# Side-chain swaps in a nanobody against a GGDEF domain-containing protein

The target was a GGDEF domain-containing protein from Actinomycetota.

Target sequence: MAVGDTYNIDHVANEIRRLRAAGVTQVCLLVCTAGEPDSSSPPGATTHAAVLRKAAHLFLISLRATDLVVRVADDRFAVLLSNADHSAGYRVRQRLWEQAAMLNLESGPPLLELQVDVYSGPPVARRLCRHLTQSPGSHVSAAVEGPDGS

Starting nanobody, numbered sequentially like the target: EVQLVESGGGLVRAGGSLRLSCAASLRLLSFSLYDMGWFRQDPGKEREFVAAIDLLVGITSYPDSVKGRFTISKDNARNAVYLQMNNLKPEDTAVYYCAVGRAGQFSASNVEYWGQGTQVTVSS

Predicted starting complex, target first:
């Protein structure tokens, strides 16, 4: 059960500050919502846990050690990409989708589907991260351009 | 770079209890996405799996040799895991190592980070 876990969006803000202090000027934020395809009902606890574990595995095989992943809601993760511009963010989104499809083939049900919203622009501010956690129904979608060609 | 620091080992009589602790460095940026656990090793033998916990949702696993006697738990706020060892037997004597591995791949060959180890000795 995730109720006792700390959703620490401040971890994202702290990492942005650390990166800025280290001279990193470009970061990209992905907000990833993990669920099952075509689900109209909340899953049972066992299925929910399995979907989240599959998402955790996906992030670890698809992202660099310098990228930060934080659970920010029951079904939502913030992914902070260091040294990444807008195009890099879209490439990572595409990779996440491709790797999720492969994991689904390898492991079978429950299937993982990620919704990934990409935010980029210098600087990515702590205010954006707080907005995402304070407005669960808010779609802070950047005008999403297509995936880059990489 | 990740550093794991174990504590809580020592000498105890058979039937007794010990609680091991392992704290992970803050430089493991996405701590809650990993599995953590414990292995143990006698001199000259391979490391044996003892316990694991999924840091994201809290699913635990144990081999039959310790099931019912050992309990692993987590404290994500402190980047720590604990191993409560009850009803200890002389065959539980070993160096206990904290380990971190990627979710779904927790085995000795797939451990990414090992602790320095803490000695547990169970006297009859």
């Amino acid at each position: 059960m995730a109720v006792g876990d700390t959703y620490n969006i401040d971890h994202v803000a702290n990492e942005i500050r650390r990166l800025r202090a280290a001279g990193v000027t470009q970061v990209c934020l992905l907000v990833c919502t993990a669920g099952e395809p075509d689900s109209s009902s909340p899953p049972g606890a066992t299925t929910h846990a399995a979907v989240l574990r599959k998402a955790a595995h996906l992030f670890l095989i698809s992202l660099r050690a310098t990228d930060l992943v934080v659970r920010v809601a029951d079904d939502r993760f913030a992914v902070l990409l260091s040294n990444a511009d807008h195009s890099a963010g879209y490439r990572v989104r595409q990779r996440l989708w491709e790797q999720a499809a492969m994991l689904n083939l390898e492991s079978g049900p429950p299937l993982l589907e990620l919704q990934v919203d990409v935010y980029s622009g210098p600087p990515v501010a702590r205010r954006l991260c707080r907005h995402l956690t304070q407005s669960p129904g808010s779609h802070v979608s950047a005008a999403v351009e297509g995936p880059d060609g990489s | 770079e990740v550093q794991l620091v174990e504590s809580g080992g020592g000498l105890v009589r058979a039937g007794g209890s010990l609680r091991l602790s392992c704290a992970a460095s803050l430089r493991l940026l996405s701590f809650s996405l990993y599995d953590m656990g414990w292995f143990r090793q006698d001199p000259g033998k391979e490391r044996e799996f003892v316990a694991a916990i999924d840091l994201l949702v809290g699913i635990t696993s144990y081999p039959d040799s310790v099931k019912g006697r050992f309990t692993i738990s987590k404290d994500n706020a402190r980047n720590a895991v604990y191993l409560q060892m009850n009803n200890l037997k002389p065959e539980d004597t070993a160096v206990y190592y904290c380990a971190v591995g990627r979710a779904g791949q927790f085995s000795a060959s797939n451990v990414e980070y090992w602790g320095q180890g803490t000695q547990v000795t169970v006297s009859s």

All structures described here, and all gains, losses and neutral effects, were computed rather than measured.

## Design 1: Ser30→Asn and Tyr34→Leu

Swapping Ser30→Asn and Tyr34→Leu in the binder's CDR1 was predicted to be neutral. Ser30 had rested against target Val69 and hydrogen-bonded to its backbone; asparagine kept that bond and also reached the backbone of Asp67. Leu34 touched target Leu60, as the tyrosine had. Both new side chains thus did much the same work as the old, and the starting nanobody remained the template, the best design so far and the basis for further swaps.

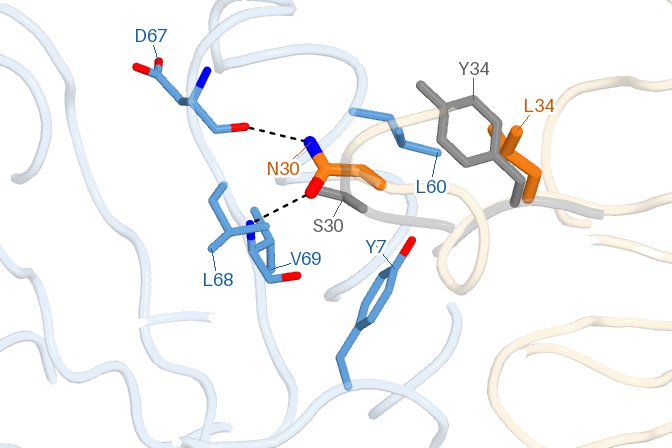
Ser30→Asn and Tyr34→Leu with target Leu60, Asp67 and Val69, showing old side chains in gray, new ones in orange and target residues in blue. Each close-up shows one of several predicted models, with close polar atoms joined by dashes; a bond that most other predictions lack is treated as absent in the text.

## Design 2: Ser30→Asn and Asp54→Met

Pairing Ser30→Asn with Asp54→Met in CDR2 gave a predicted gain. The binder settled in a different position, with Asn30 leaving target Val69 to touch Ala65 and hydrogen-bond to the backbone of Arg64. Binder Ser32 took over the bond to Val69, and binder Leu56 gained contact with target Ala56 and Val69.

Met54 lay against target Arg53 without the aspartate's salt bridge. Binder Asp35 also lost its bridge to that arginine, while Leu33 and Tyr34 parted from target Ala56 and Leu60, respectively. Nonpolar contact along the arginine's long side chain may have compensated, although methionine was never tested alone. Both swaps entered the template.

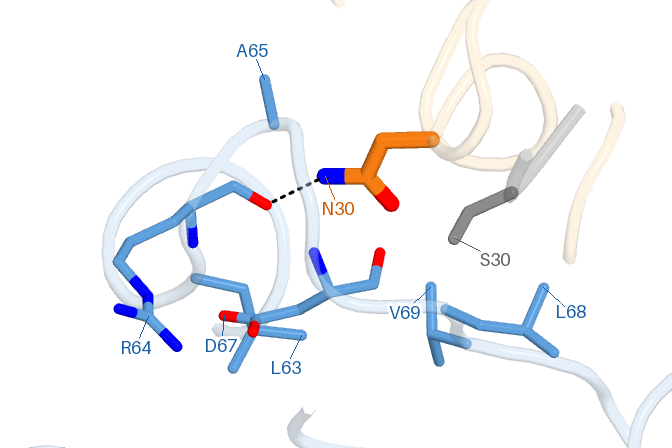
Ser30→Asn with target Arg64, Ala65, Asp67 and Val69.

## Design 3: Ser32→Ala, Gly58→Asp and Ser109→Glu

The modelled interface improved with Ser32→Ala in CDR1, Gly58→Asp in CDR2 and Ser109→Glu in CDR3. The contacts offered little explanation. Ala32 gave up the serine's hydrogen bond and only grazed target Val69, while position 109 made no lasting contact before or after. Asp58 brushed target Arg71, which the glycine had not engaged, so charge attraction may have contributed. No single swap could be credited, and all three were carried forward.

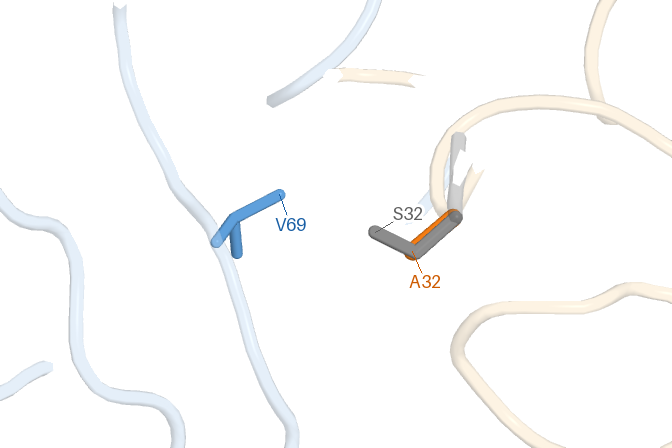
Ser32→Ala with target Val69.

## Design 4: Leu33→Met and Leu56→Phe

Leu33→Met in CDR1 together with Leu56→Phe in CDR2 produced a large predicted loss. In the template, Leu33 lay against target Phe59, Leu60 and Val69, and Leu56 against Ala56, Phe59, Val69, Val70 and Phe77. The two leucines therefore shared a hydrophobic patch spanning helix and strands.

The variant could not be placed reliably on the target, so its contacts were unknown. Since both replacements were nonpolar, the patch may have required a particular shape as well as hydrophobicity. The template was unchanged.

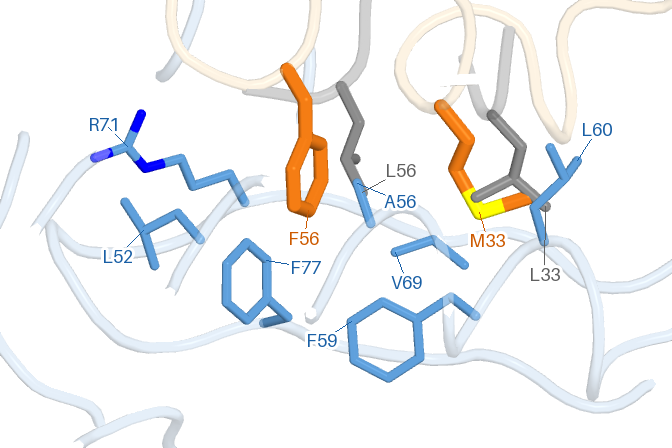
Leu56→Phe and Leu33→Met with target Ala56, Phe59, Leu60, Val69 and Phe77.

## Design 5: Leu33→Ala, Leu56→Ile and Ser61→Val

The combination of Leu33→Ala, Leu56→Ile and the CDR2 swap Ser61→Val was predicted to be strongly deleterious. Again, no dependable model of the complex emerged. Alanine removed most of the side chain that had covered target Phe59, Leu60 and Val69, and isoleucine moved the branch at position 56 closer to the backbone. Ser61 had made no stable contact. A poorer fit to the hydrophobic patch was plausible, but the effects could not be separated, and none of the swaps was kept.

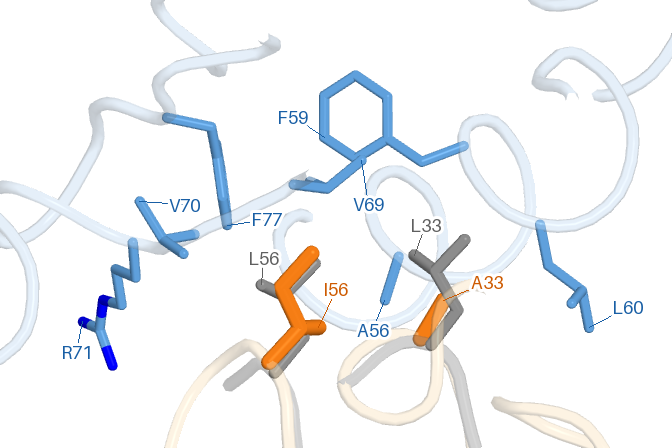
Leu56→Ile and Leu33→Ala with target Ala56, Phe59, Leu60, Val69 and Phe77.

## Design 6: Ser61→Ala

On its own, Ser61→Ala was expected to hurt. Neither residue touched the target consistently, so the contacts did not explain the result. The serine hydroxyl may have helped to support the binder's own structure near CDR2, and it stayed in the template.

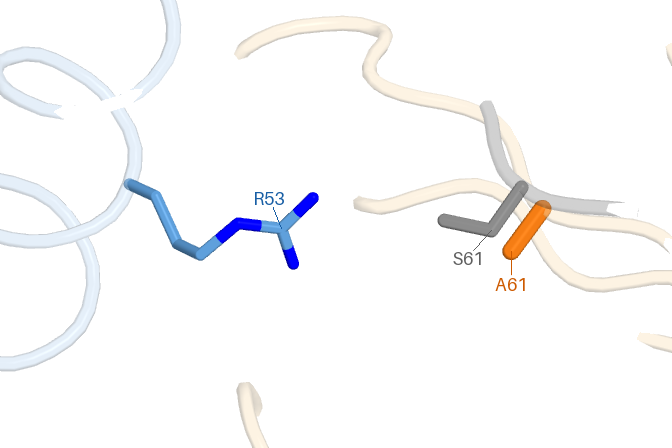
Ser61→Ala with target Arg53.

## Design 7: Leu29→Gly

With Leu29→Gly in CDR1, the modelled interface deteriorated. Leucine had reached target Glu15, Thr66 and Leu68, whereas glycine only skimmed Ala65. Binder Asn30 traded its contact with Ala65 for a hydrogen bond to the backbone of Asp67, and framework residues Asn76 and Ala77 lost touch with target Tyr7. Removing the side chain probably cost direct packing and loosened the loop. The swap was discarded.

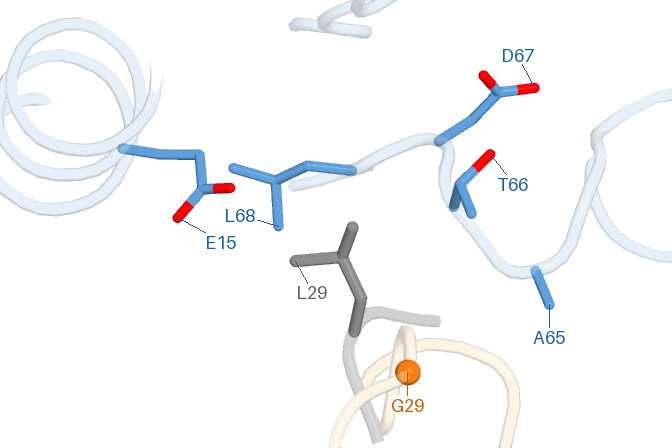
Leu29→Gly with target Glu15, Ala65, Thr66 and Leu68.

## Design 8: Asn30→Lys, Leu33→Asn and Ile59→Val

A large predicted loss followed Asn30→Lys and Leu33→Asn in CDR1, combined with Ile59→Val in CDR2. Lys30 kept only a faint contact with target Ala65. Asn33 still touched target Leu60 but no longer Phe59 or Val69, and the shorter Val59 retained target Ala49 while losing Arg53. The binder also moved, taking its Leu29 away from target Thr66 and Leu68.

An amide is a poor partner for a hydrophobic patch, but every swapped position had lost contact and any could have contributed. The template stood.

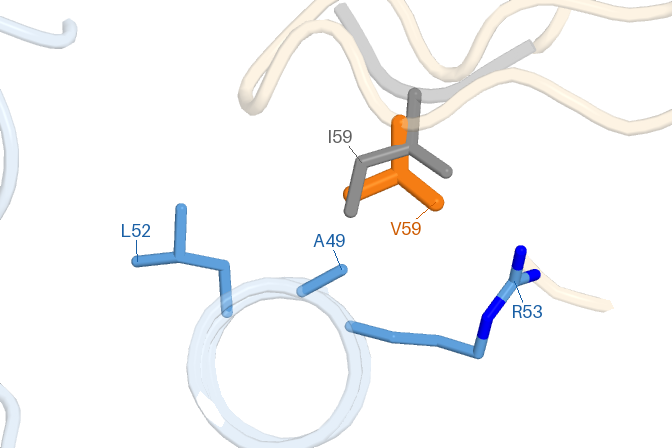
Ile59→Val with target Ala49, Leu52 and Arg53.

## Design 9: Ile59→Lys and Ala103→Gln

Ile59→Lys, with Ala103→Gln in CDR3, was predicted to be very harmful. Ile59 had rested on target Ala49 and Arg53, whereas lysine held no lasting contact, perhaps because the arginine repelled it. Ala103 had only grazed target His57 and Leu60; glutamine lay along Arg53, Ala56 and His57 and hydrogen-bonded to Arg53.

In the repositioned binder, Asn30 left target Ala65 for backbone bonds to Asp67 and Val69, while Leu33 lost target Phe59 and Leu56 lost target Ala56. The new polar contacts apparently did not offset the lost nonpolar ones, and neither swap was retained.

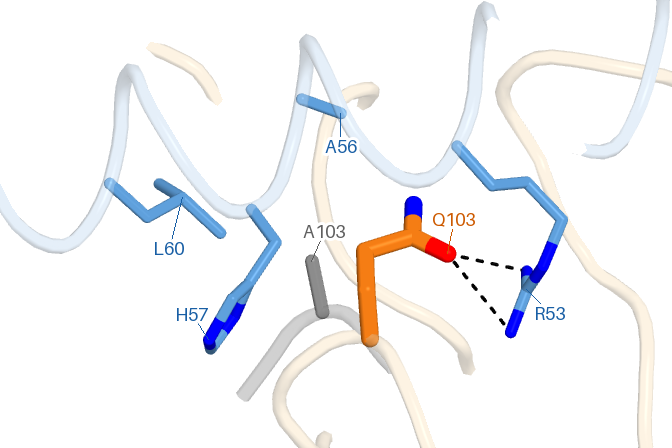
Ala103→Gln with target Arg53, Ala56, His57 and Leu60.

## Design 10: Leu29→Thr

The single swap Leu29→Thr was predicted to be beneficial. Threonine preserved the contacts with target Thr66 and Leu68 and gave up the one with Glu15. Read alongside the glycine variant, this suggested that the position needed a side chain to meet Thr66 and Leu68, but not a long one. A compact, partly polar residue may have suited this junction of loop and strand better than a leucine reaching toward an acidic side chain. Thr29 joined the template.

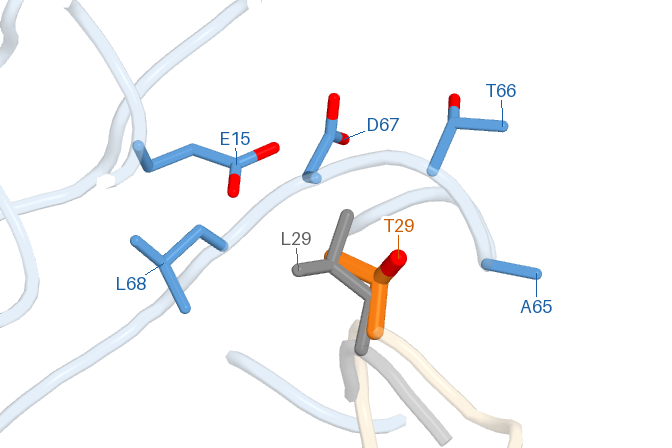
Leu29→Thr with target Glu15, Thr66 and Leu68.

## Design 11: Leu56→Ile and Ala103→Met

The modelled interface deteriorated sharply under Leu56→Ile and Ala103→Met. Ile56 kept target Ala56 and Phe77 but exchanged Phe59, Val69 and Val70 for Arg53 and Arg71, making a backbone hydrogen bond with the latter. Met103 merely brushed target Arg53, in place of the alanine's light contact with His57 and Leu60.

As the binder shifted, Thr29 lost target Thr66, Asn30 moved from Ala65 to the Asp67 backbone, and binder Val57 lost target Ala56, although Tyr34 regained Leu60. Isoleucine may have fitted the hydrophobic patch poorly, but methionine could equally have displaced the binder. Both swaps were dropped.

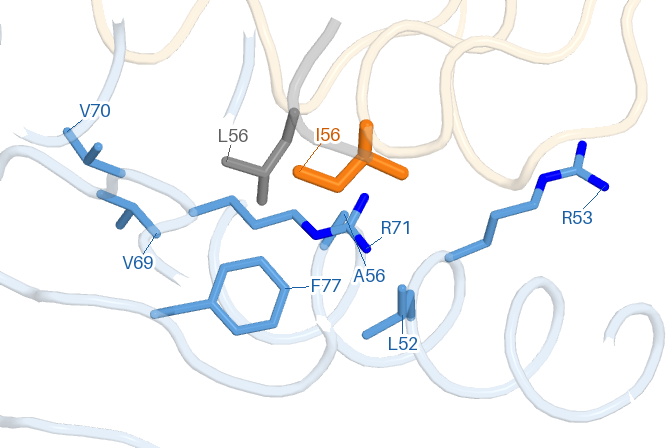
Leu56→Ile with target Arg53, Ala56, Val69, Val70, Arg71 and Phe77.

## Design 12: Ile59→Asp

Ile59→Asp alone brought a large predicted loss. In the current template, isoleucine touched Ala49, Leu52 and Arg53 on the target helix. Aspartate formed a salt bridge with Arg53 but lost the other two residues. Nonpolar coverage of this helix therefore seemed to matter more than pairing with its charge, an inference consistent with the valine and lysine designs, which had also lost contact here. Ile59 was retained.

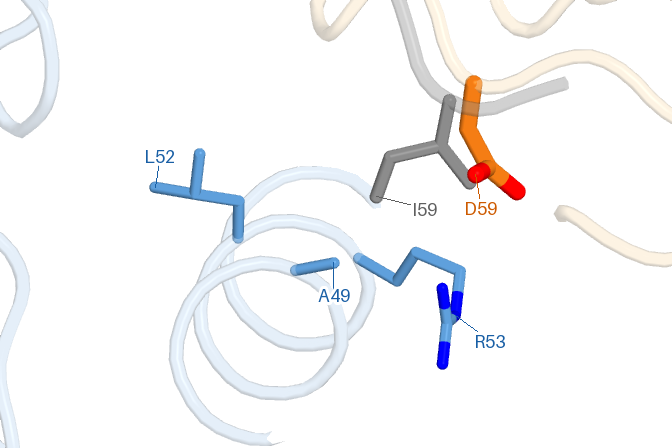
Ile59→Asp with target Ala49, Leu52 and Arg53.

## Design 13: Ala32→Asn and Ala103→Val

Together, Ala32→Asn and Ala103→Val were predicted to be helpful. Asn32 kept the alanine's contact with target Val69 and added a hydrogen bond to its backbone, as serine had once made. Val103 sat against target Ala56 and Leu60, where alanine had only skimmed His57 and Leu60.

An amide suits the available backbone of a strand, and valine may have been large enough to reach the helix without the displacement seen in the glutamine and methionine designs. Their separate contributions were unknown, and both entered the template.

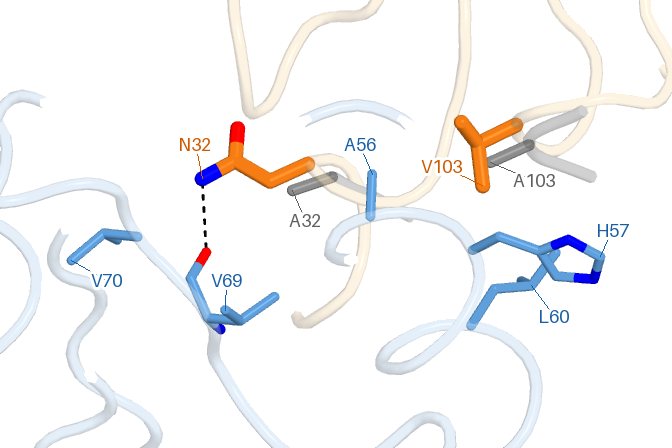
Ala103→Val and Ala32→Asn with target Ala56, His57, Leu60 and Val69.

## Design 14: Asn30→Gly, Ile53→Gly and Leu56→Gln

Asn30→Gly, the CDR2 swap Ile53→Gly and Leu56→Gln were together expected to hurt severely. The complex could not be modelled with confidence. Glycine removed the side chain that had touched target Ala65, and glutamine put a polar group where leucine had met Phe59, Val69, Phe77 and their neighbours. Binder Ile53 had no regular contact with the target but may have supported CDR2 from within. The cause remained unresolved, and the template was unchanged.

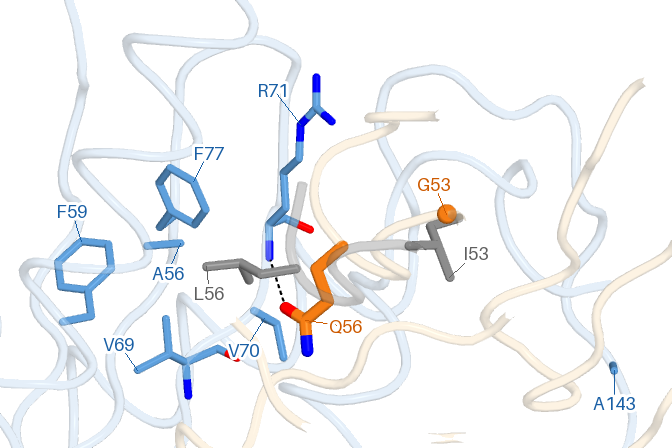
Leu56→Gln and Ile53→Gly with target Ala56, Phe59, Val69, Val70 and Phe77.

## Design 15: Asp58→Asn and Ser61→Gln

The CDR2 pair Asp58→Asn and Ser61→Gln was predicted to be deleterious. In this template, Asp58 formed a salt bridge with target Arg71, whereas the similarly sized but uncharged asparagine made no persistent contact. Position 61 remained away from the target. The lost charge pair was a plausible cause, though replacing Ser61 had already given a predicted loss by itself. Neither swap was adopted.

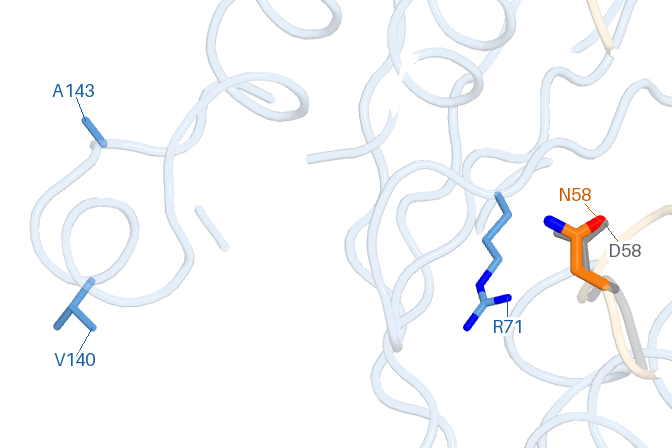
Asp58→Asn with target Arg71.

## The resulting nanobody

Design 13 was the best overall, with a large predicted gain over the start and a confidently modelled interface. It carried Leu29→Thr, Ser30→Asn, Ser32→Asn, Asp54→Met, Gly58→Asp, Ala103→Val and Ser109→Glu.

Final sequence: EVQLVESGGGLVRAGGSLRLSCAASLRLTNFNLYDMGWFRQDPGKEREFVAAIMLLVDITSYPDSVKGRFTISKDNARNAVYLQMNNLKPEDTAVYYCAVGRVGQFSAENVEYWGQGTQVTVSS

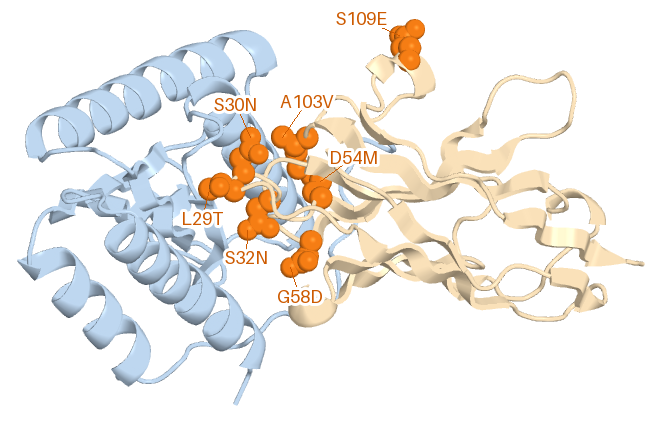
The whole final complex, with the target in pale blue, the binder in pale orange and side chains that differ from the start as orange spheres.

## What the predictions favored against this target

The predictions favored nonpolar coverage of target Ala56, Phe59, Leu60, Val69, Val70 and Phe77, centred on binder Leu33 and Leu56. Every design that replaced either leucine suffered a large predicted loss, though always alongside other swaps. Binder Val57, Arg102 and the compact Val103 extended this coverage, while Ile59 and Met54 lay against the helix around target Arg53.

At the margins, the favored residues were a short side chain at binder position 29 against target Thr66 and Leu68, asparagine at 30 beside Ala65, a hydrogen-bonding partner at 32 for the Val69 backbone, and an acid at 58 for Arg71. Of these, only Thr29 was shown to give a predicted gain on its own. Framework Asn76 added contact with target Tyr7.

The predictions argued against reshaping the two leucines, reducing position 29 to glycine, placing a charge at 59, or replacing Ser61 merely because it made no contact. Long side chains at 103 appeared only in poorly performing combinations. Above all, a new salt bridge or hydrogen bond was not favored where it came at the cost of the hydrophobic fit.